Engineer: How does a small protein grip a site that mixes exposed hydrophobic side chains, glycine-rich loops and charges of both signs? That is the problem posed by this probable ferredoxin from Blastopirellula, and the starting point is a 93-residue minibinder.

Target: MPNWVRVAAISEVPADGGLERVVAGRIIGLFCVDDRYFAIDGICAHQGGPVGKGGICGAIVTCPWHGWQYDVTSGKHELSEIRQQTFPVERRGDDLFVDMEERS

Starting binder: GEQAIRRSVRARVGDKEVTVVLVYSPDLGELEGIIIAGDKVIYVEIGDKLSSSKKYYEFVRLLEEALKNRTFKSVEELEEYLIKFYEEVIVNQ

Backbone model:
């Protein structure tokens, strides 16, 4: 069963970077790409840096600590098979909801 | 580089339960803590002498047991405890 949680107003998501939020006890990065919204695990798979605070160019976020780059639409690291977990996002009016259901 | 390994444990700070994400970087032997307390996120450099993932998982298990019956007065007290516990378990064997 999905676990939809309100995480932000759409106006809070920067055009040029991510919005970091704690959602259901987890750190999530929120991003806007071409008027669509994406959520990824906010803990960088490299060494735990705050990827949710990274700058974004197109769909590509850069983690502030060591510069690892991920496609926020898929979570994929640009140079390896490593992925940030992604979460479904729904826009409901002026608000964003994220499905925090644990799936294996 | 290699992907970090992480595990979450719970701790009590005042009347609230917080999450501590323990992030191990195998290439550097580094252990970091990420304390999630309500909306706050605090990064803690715990230590840099973890020699293997096996020792990391043992540390996590021991820490989780140690935290079960403790209540901290503040996030700062929890931060200090994490570093002290690491020193006792990993460094001062």
């Amino acid at each position: 069963m999905p676990n939809w949680v309100r995480v932000a107003a759409i106006s809070e998501v920067p055009a040029d970077g991510g919005l970091e939020r704690v959602v259901a006890g987890r750190i999530i990065g929120l991003f806007c790409v071409d008027d669509r919204y994406f959520a990824i695990d906010g803990i960088c798979a490299h060494q735990g840096g705050p990827v949710g605070k990274g700058g974004i160019c197109g769909a590509i976020v850069t983690c502030p600590w060591h510069g690892w780059q991920y496609d926020v639409t898929s979570g994929k690291h640009e140079l390896s098979e490593i992925r940030q977990q992604t979460f479904p996002v729904e826009r409901r009016g002026d608000d964003l909801f994220v499905d925090m259901e644990e799936r294996s | 580089g290699e992907q970090a390994i992480r595990r979450s444990v719970r701790a009590r700070v005042g009347d609230k339960e917080v999450t501590v994400v323990l992030v191990y970087s195998p290439d550097l032997g580094e252990l970091e803590g990420i304390i999630i307390a309500g909306d706050k996120v605090i990064y803690v450099e715990i230590g840099d002498k973890l020699s293997s993932s096996k020792k990391y998982y043992e540390f996590v298990r021991l820490l989780e047991e140690a935290l079960k019956n403790r209540t901290f007065k503040s996030v700062e007290e929890l931060e200090e405890y994490l570093i002290k516990f690491y020193e006792e378990v990993i460094v001062n064997q």

Analyst: The binder lays a sheet and its loops across that surface. All structures and binding outcomes here are computed rather than measured.

Engineer: Binder I34, on the third strand, rests against target I43. Is I34S expected to increase affinity?

Analyst: No, a decrease is expected. Serine only grazes target I27, I43 and G48. Some contacts form elsewhere, but binder A4 loses its backbone hydrogen bond to target H46. A small polar side chain probably leaves this hydrophobic patch poorly covered.

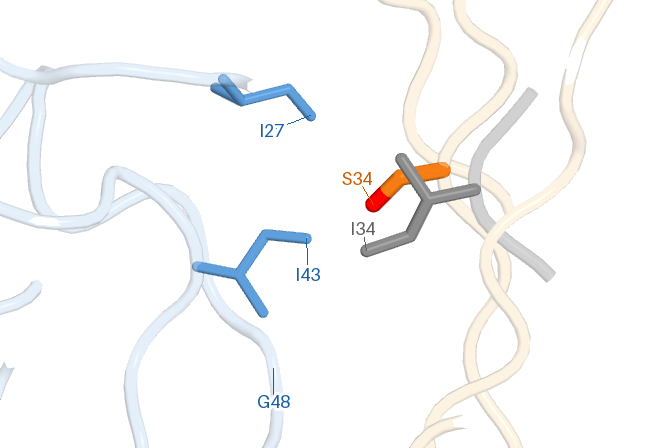
Binder I34S near target I27, I43 and G48, with the old side chain gray, the new one orange and target residues blue. Only one of the repeated predictions is pictured each time, with dashes for its possible hydrogen bonds; the text follows the consensus of the predictions, so the two can differ.

Engineer: On the same strand, binder E32 lies against target W65. Is E32Y likely to make the binder stickier?

Analyst: No, likely unchanged. Tyrosine also lies against W65, and an aromatic ring seems to offer no net advantage there. The baseline, meaning the best design so far, is still the starting binder.

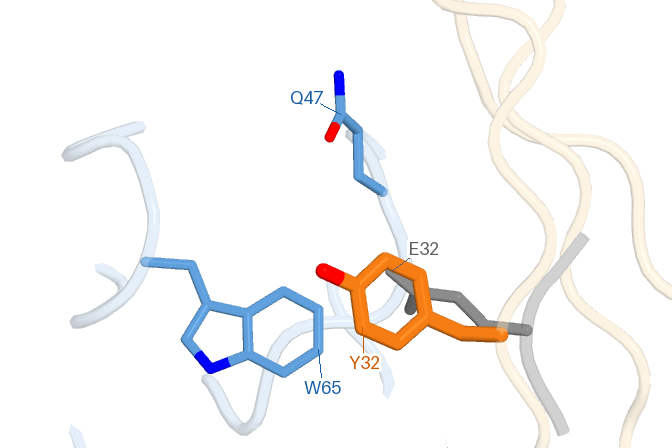
Binder E32Y with target Q47 and W65.

Engineer: Binder Y43, on the fourth strand, also touches target W65. Does Y43R disrupt association?

Analyst: No, association is predicted to improve, and this candidate becomes the baseline. Arginine keeps the W65 contact, leans on target P50, forms a salt bridge with E20 and hydrogen-bonds to the G48 backbone. It plausibly suits the spot because its long stem can pack while its charged tip reaches oxygen atoms.

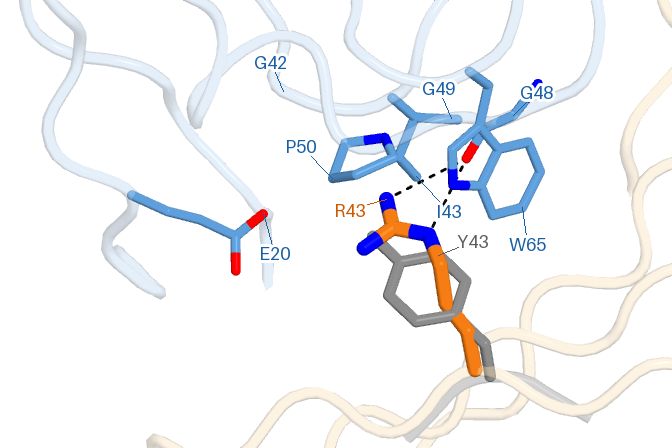
Binder Y43R among target E20, G48, P50 and W65.

Engineer: Binder A4, in the N-terminal loop, makes backbone hydrogen bonds with target A45 and H46, and R43 has the contacts you just described. Does A4I/R43Y improve on the baseline?

Analyst: No, predicted binding declines. Isoleucine touches target A45 and Q47 and keeps the A45 bond, but loses the one to H46. Tyrosine covers P50 and W65 without the links to E20 and G48. Undoing the arginine probably contributes, though the isoleucine's share is unclear.

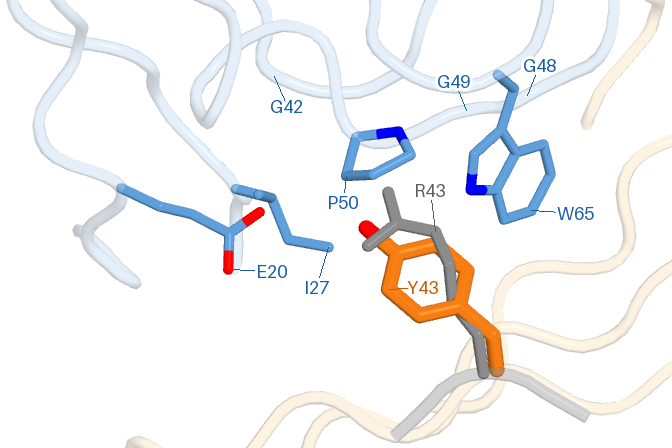
The R43Y substitution of A4I/R43Y, near target E20, G48, P50 and W65.

Engineer: Binder R43 still pairs with target E20. Is the R43D variant predicted to bind more weakly or more strongly?

Analyst: Much more weakly, by prediction. No reliable bound arrangement emerges, so there are no new contacts to describe. Aspartate would bring negative charge toward E20, and is presumably too short to replace the arginine's packing.

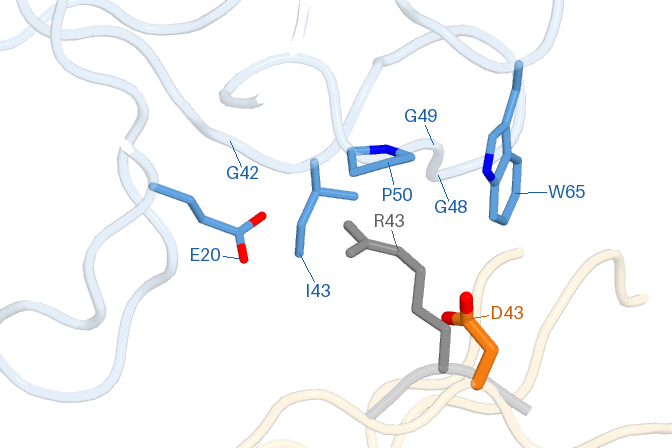
Binder R43D laid onto the baseline's pose, near target E20, G48, P50 and W65.

Engineer: Binder L28, in a loop, only brushes target Q47. Would L28D help or hurt?

Analyst: It is predicted to help, and it joins Y43R in the baseline. Aspartate hydrogen-bonds to Q47. A carboxylate can accept a bond from a glutamine amide, which probably makes better use of the position than a loosely placed leucine.

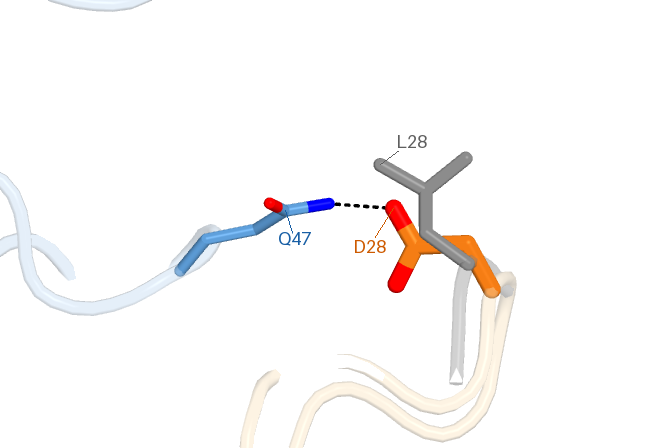
Binder L28D beside target Q47.

Engineer: In this baseline, binder R43 bonds to the target G48 backbone and lies against P50 and W65. Is R43Y alone expected to increase affinity?

Analyst: No, a decrease is expected, so arginine stays. Tyrosine preserves the packing but loses the G48 bond. The E20 salt bridge is not evident in this baseline, which suggests that arginine's advantage goes beyond that charge pair.

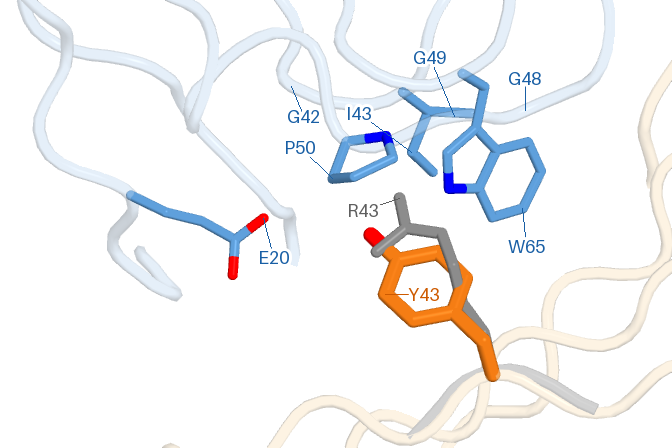
Binder R43Y with target E20, G48, P50 and W65.

Engineer: Binder D39, in a loop, makes only glancing contact with target V22. Is D39K likely to make the binder stickier?

Analyst: No, likely unchanged. Lysine is just as loosely engaged with V22, and neither charge appears to have a partner on the target.

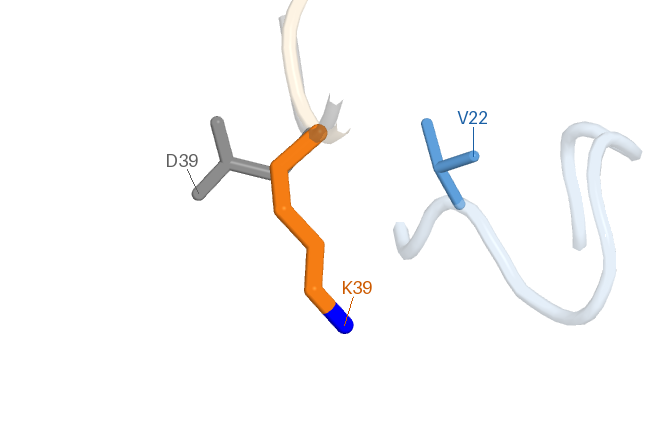
Binder D39K near target V22.

Engineer: Back to binder I34, resting on target I43. Does I34R disrupt association?

Analyst: Yes, severe disruption is predicted. Arginine touches target I27 and bonds to the G48 backbone, but no longer packs against I43. Contacts shift elsewhere too, with binder V21 leaving target I43 and binder D28 losing its bond to Q47. Together with the serine result, this suggests the position needs a hydrophobic side chain.

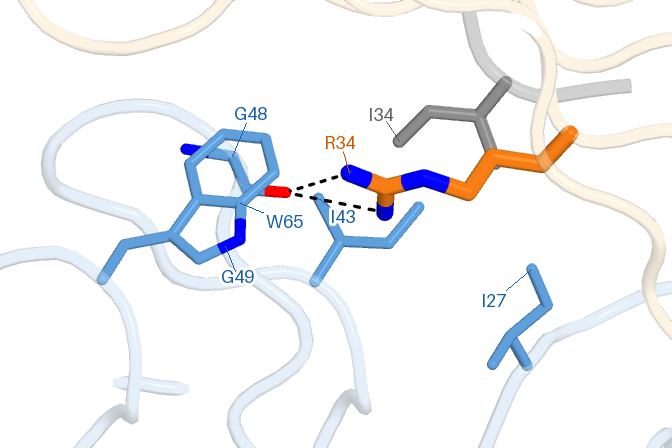
Binder I34R among target I27, I43 and G48.

Engineer: Binder S8 on the first strand and A66 in the helix have no lasting contact with the target. Does S8R/A66E improve on the baseline?

Analyst: No, predicted binding is on a par. R8 bonds to the target G25 backbone but sits near the like charge of target R26, and those effects may cancel. E66 stays out of contact. Neither substitution is carried forward.

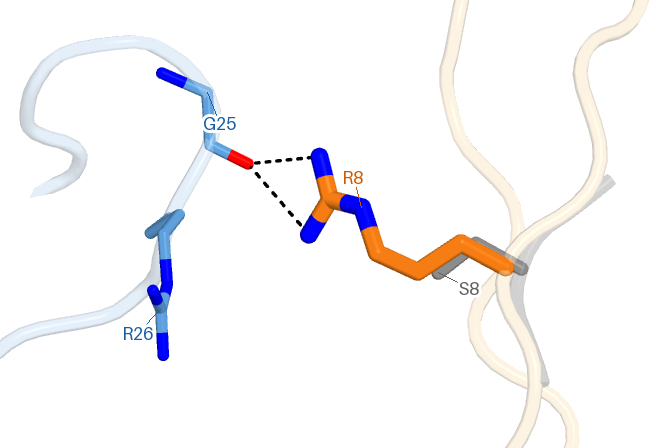
The S8R substitution of S8R/A66E, beside target G25 and R26.

Engineer: Binder A4 still pairs its backbone with target A45 and H46. Would the A4E variant be expected to bind more weakly or more strongly?

Analyst: Far more weakly, as modelled. Glutamate touches target A45, H46 and Q47 and hydrogen-bonds to H46 and the Q47 backbone. However, the original backbone pairing disappears, and binder Q3 leaves target A45 and I82. The longer, charged side chain seems to make its contacts at the cost of the loop's fit.

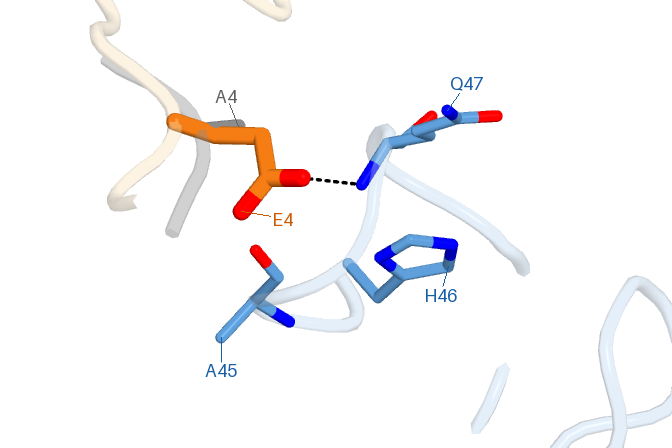
Binder A4E against target A45, H46 and Q47.

Engineer: Binder S25, on the second strand, touches target Q47. Would S25N help or hurt?

Analyst: Neither, going by the prediction. Asparagine keeps that contact and adds a hydrogen bond to the target H46 backbone. The new bond may merely replace one to water.

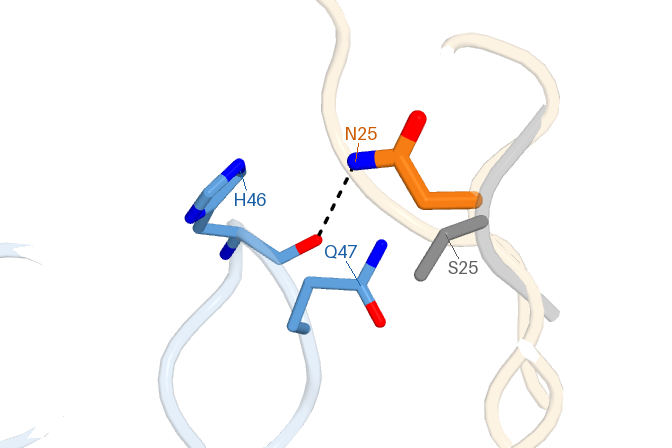
Binder S25N with target H46 and Q47.

Engineer: Binder E2, in the N-terminal loop, grazes target H46, and E32 lies against target W65. Is E2R/E32N expected to increase affinity?

Analyst: Yes, an increase is expected, and both substitutions enter the baseline. R2 only brushes target I82, while N32 keeps the W65 contact and bonds to the Q47 backbone. Binder E30 gains contact with target Q47, I34 with G48, and R43 bonds to the G42 backbone, although A4 loses its bond to H46. The asparagine's bond is a plausible cause, but so is shedding negative charge, and neither substitution can be credited alone.

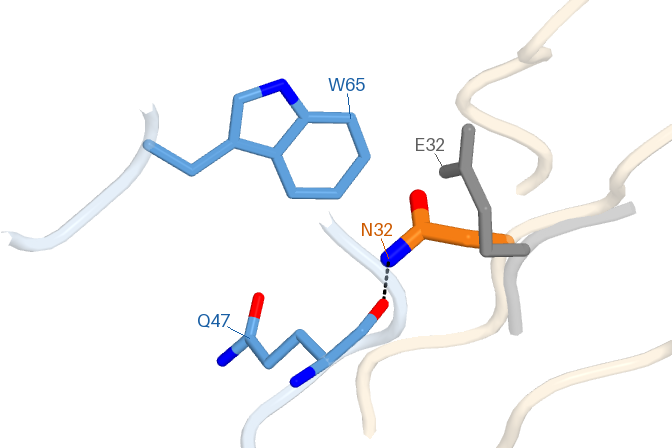
The E32N substitution of E2R/E32N, with target Q47 and W65.

Engineer: Binder V41, on the fourth strand, sits against target I27. Is V41I likely to make the binder stickier?

Analyst: No, likely unchanged. Isoleucine reaches target E20 and V22 as well as I27, but valine apparently covers enough already, and it stays.

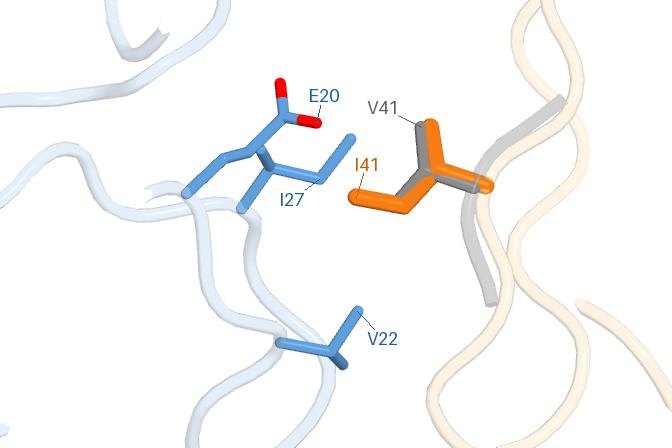
Binder V41I among target E20, V22 and I27.

Engineer: Binder S53, in the helix, makes no sustained contact with the target. Does S53V disrupt association?

Analyst: No, association is predicted to be unaffected. Valine is also out of contact, which probably explains the lack of effect.

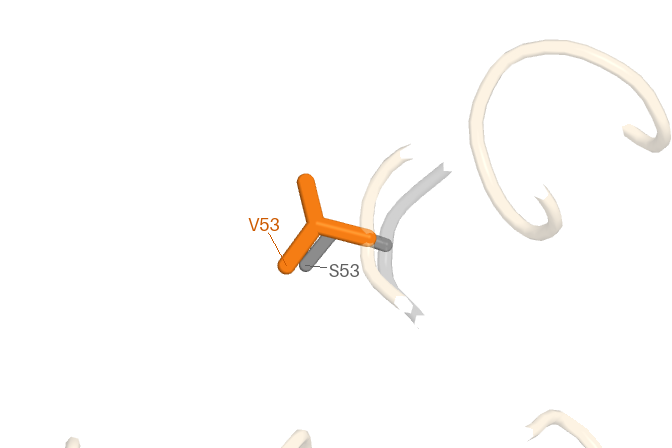
Binder S53V, with no target residue close enough to draw.

Engineer: Binder Q3, in the N-terminal loop, touches target A45 and I82. Does Q3P improve on the baseline?

Analyst: No, modelled binding is about level. Proline keeps the I82 contact and gives up A45, so that contact alone seems dispensable.

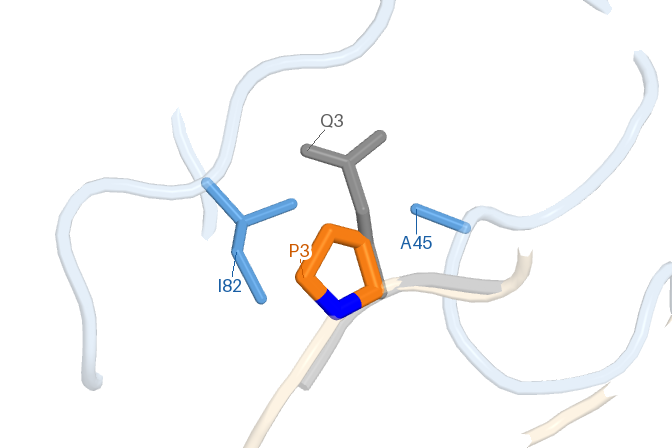
Binder Q3P near target A45 and I82.

Engineer: Binder K40, on the fourth strand, scarcely reaches target V22. Is the K40R variant predicted to bind more weakly or more strongly?

Analyst: Probably neither; the predictions are roughly equal. Arginine keeps the same charge and the same marginal contact.

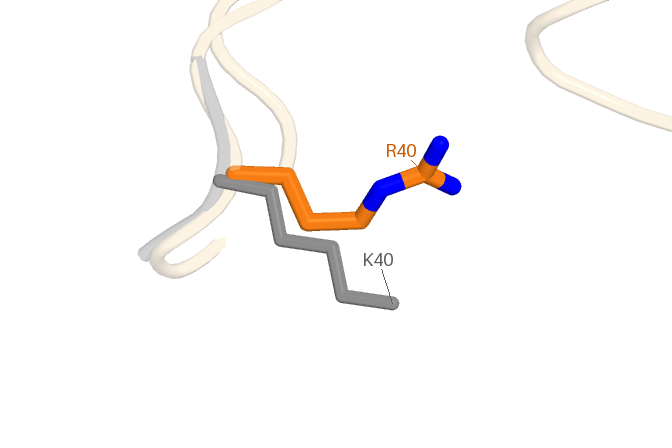
Binder K40R, with no target residue close enough to draw.

Engineer: Binder R2 brushes target I82. Would R2S help or hurt?

Analyst: Neither is predicted, so R2 stays. Serine only skims target W68 and I82. This suggests the earlier paired gain does not need arginine here, though removing E2 could still matter.

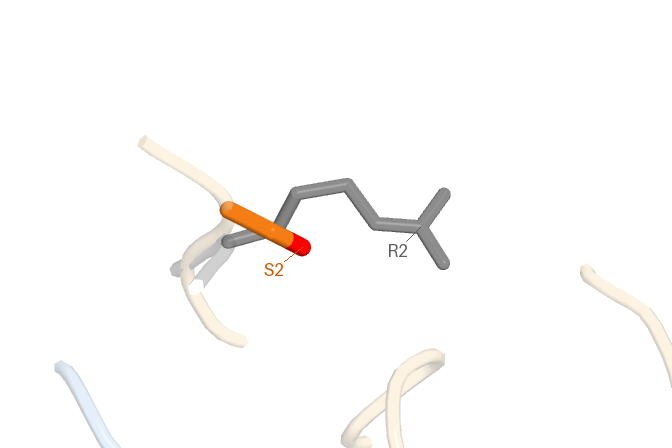
Binder R2S, with no target residue close enough to draw.

Engineer: Binder V23, on the second strand, nestles against target Q47 and G48. Is V23K expected to increase affinity?

Analyst: No, a large decrease is expected. Lysine keeps those contacts and extends to target I43 and A45, while binder Q3 loses contact with A45. It gains no salt bridge or hydrogen bond, so the likely cost is burying a charge without a partner.

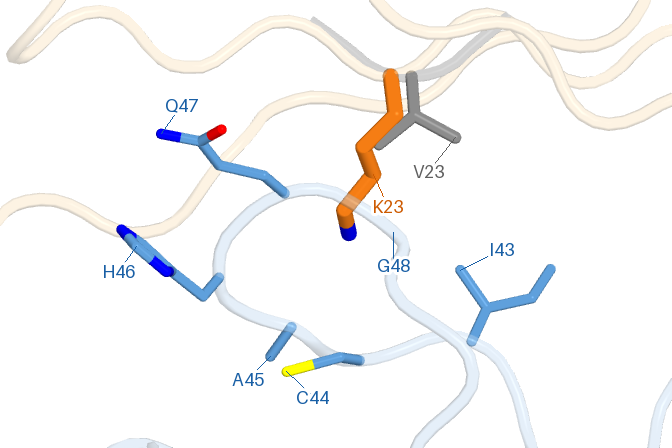
Binder V23K among target I43, A45, Q47 and G48.

Engineer: Which design comes out best overall?

Analyst: The one carrying E2R/L28D/E32N/Y43R. It is predicted to bind far better than the starting binder, and its interface is modelled with confidence.

Final binder: GRQAIRRSVRARVGDKEVTVVLVYSPDDGELNGIIIAGDKVIRVEIGDKLSSSKKYYEFVRLLEEALKNRTFKSVEELEEYLIKFYEEVIVNQ

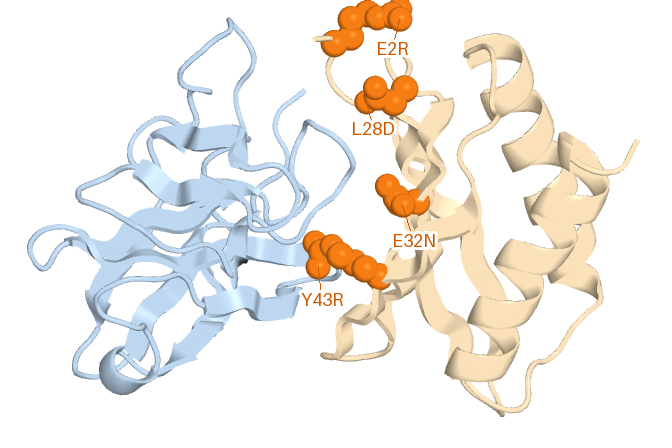
The final complex, with the target pale blue, the binder pale orange and side chains that differ from the start as orange spheres.

Engineer: So what does this target want from a binder?

Analyst: The predictions favor a hydrophobic center with well-placed polar groups around it. Binder I34 covers target I43 and G48, V23 fits against Q47 and G48, and V41 meets I27, where isoleucine serves equally well. Binder I36 covers target V22 and I27, and R6 forms a salt bridge with target D41, though no candidate tests either position.

At binder position 43 they favor arginine over tyrosine or aspartate, probably because it lies along target P50 and W65 while reaching E20 and the G42 and G48 backbones. Target Q47 appears to suit short polar partners: binder D28 and, less certainly, N32. Alanine is the best-supported choice at binder position 4, where the backbone pairs with target A45.

The changes to avoid are positive charge at binder positions 23 and 34, serine at 34, and negative charge at 4 and 43. Substitutions at loosely engaged positions such as 39, 40 and 53 make little predicted difference, and extra contacts are no guarantee of a gain, especially when they bury charge or displace existing packing.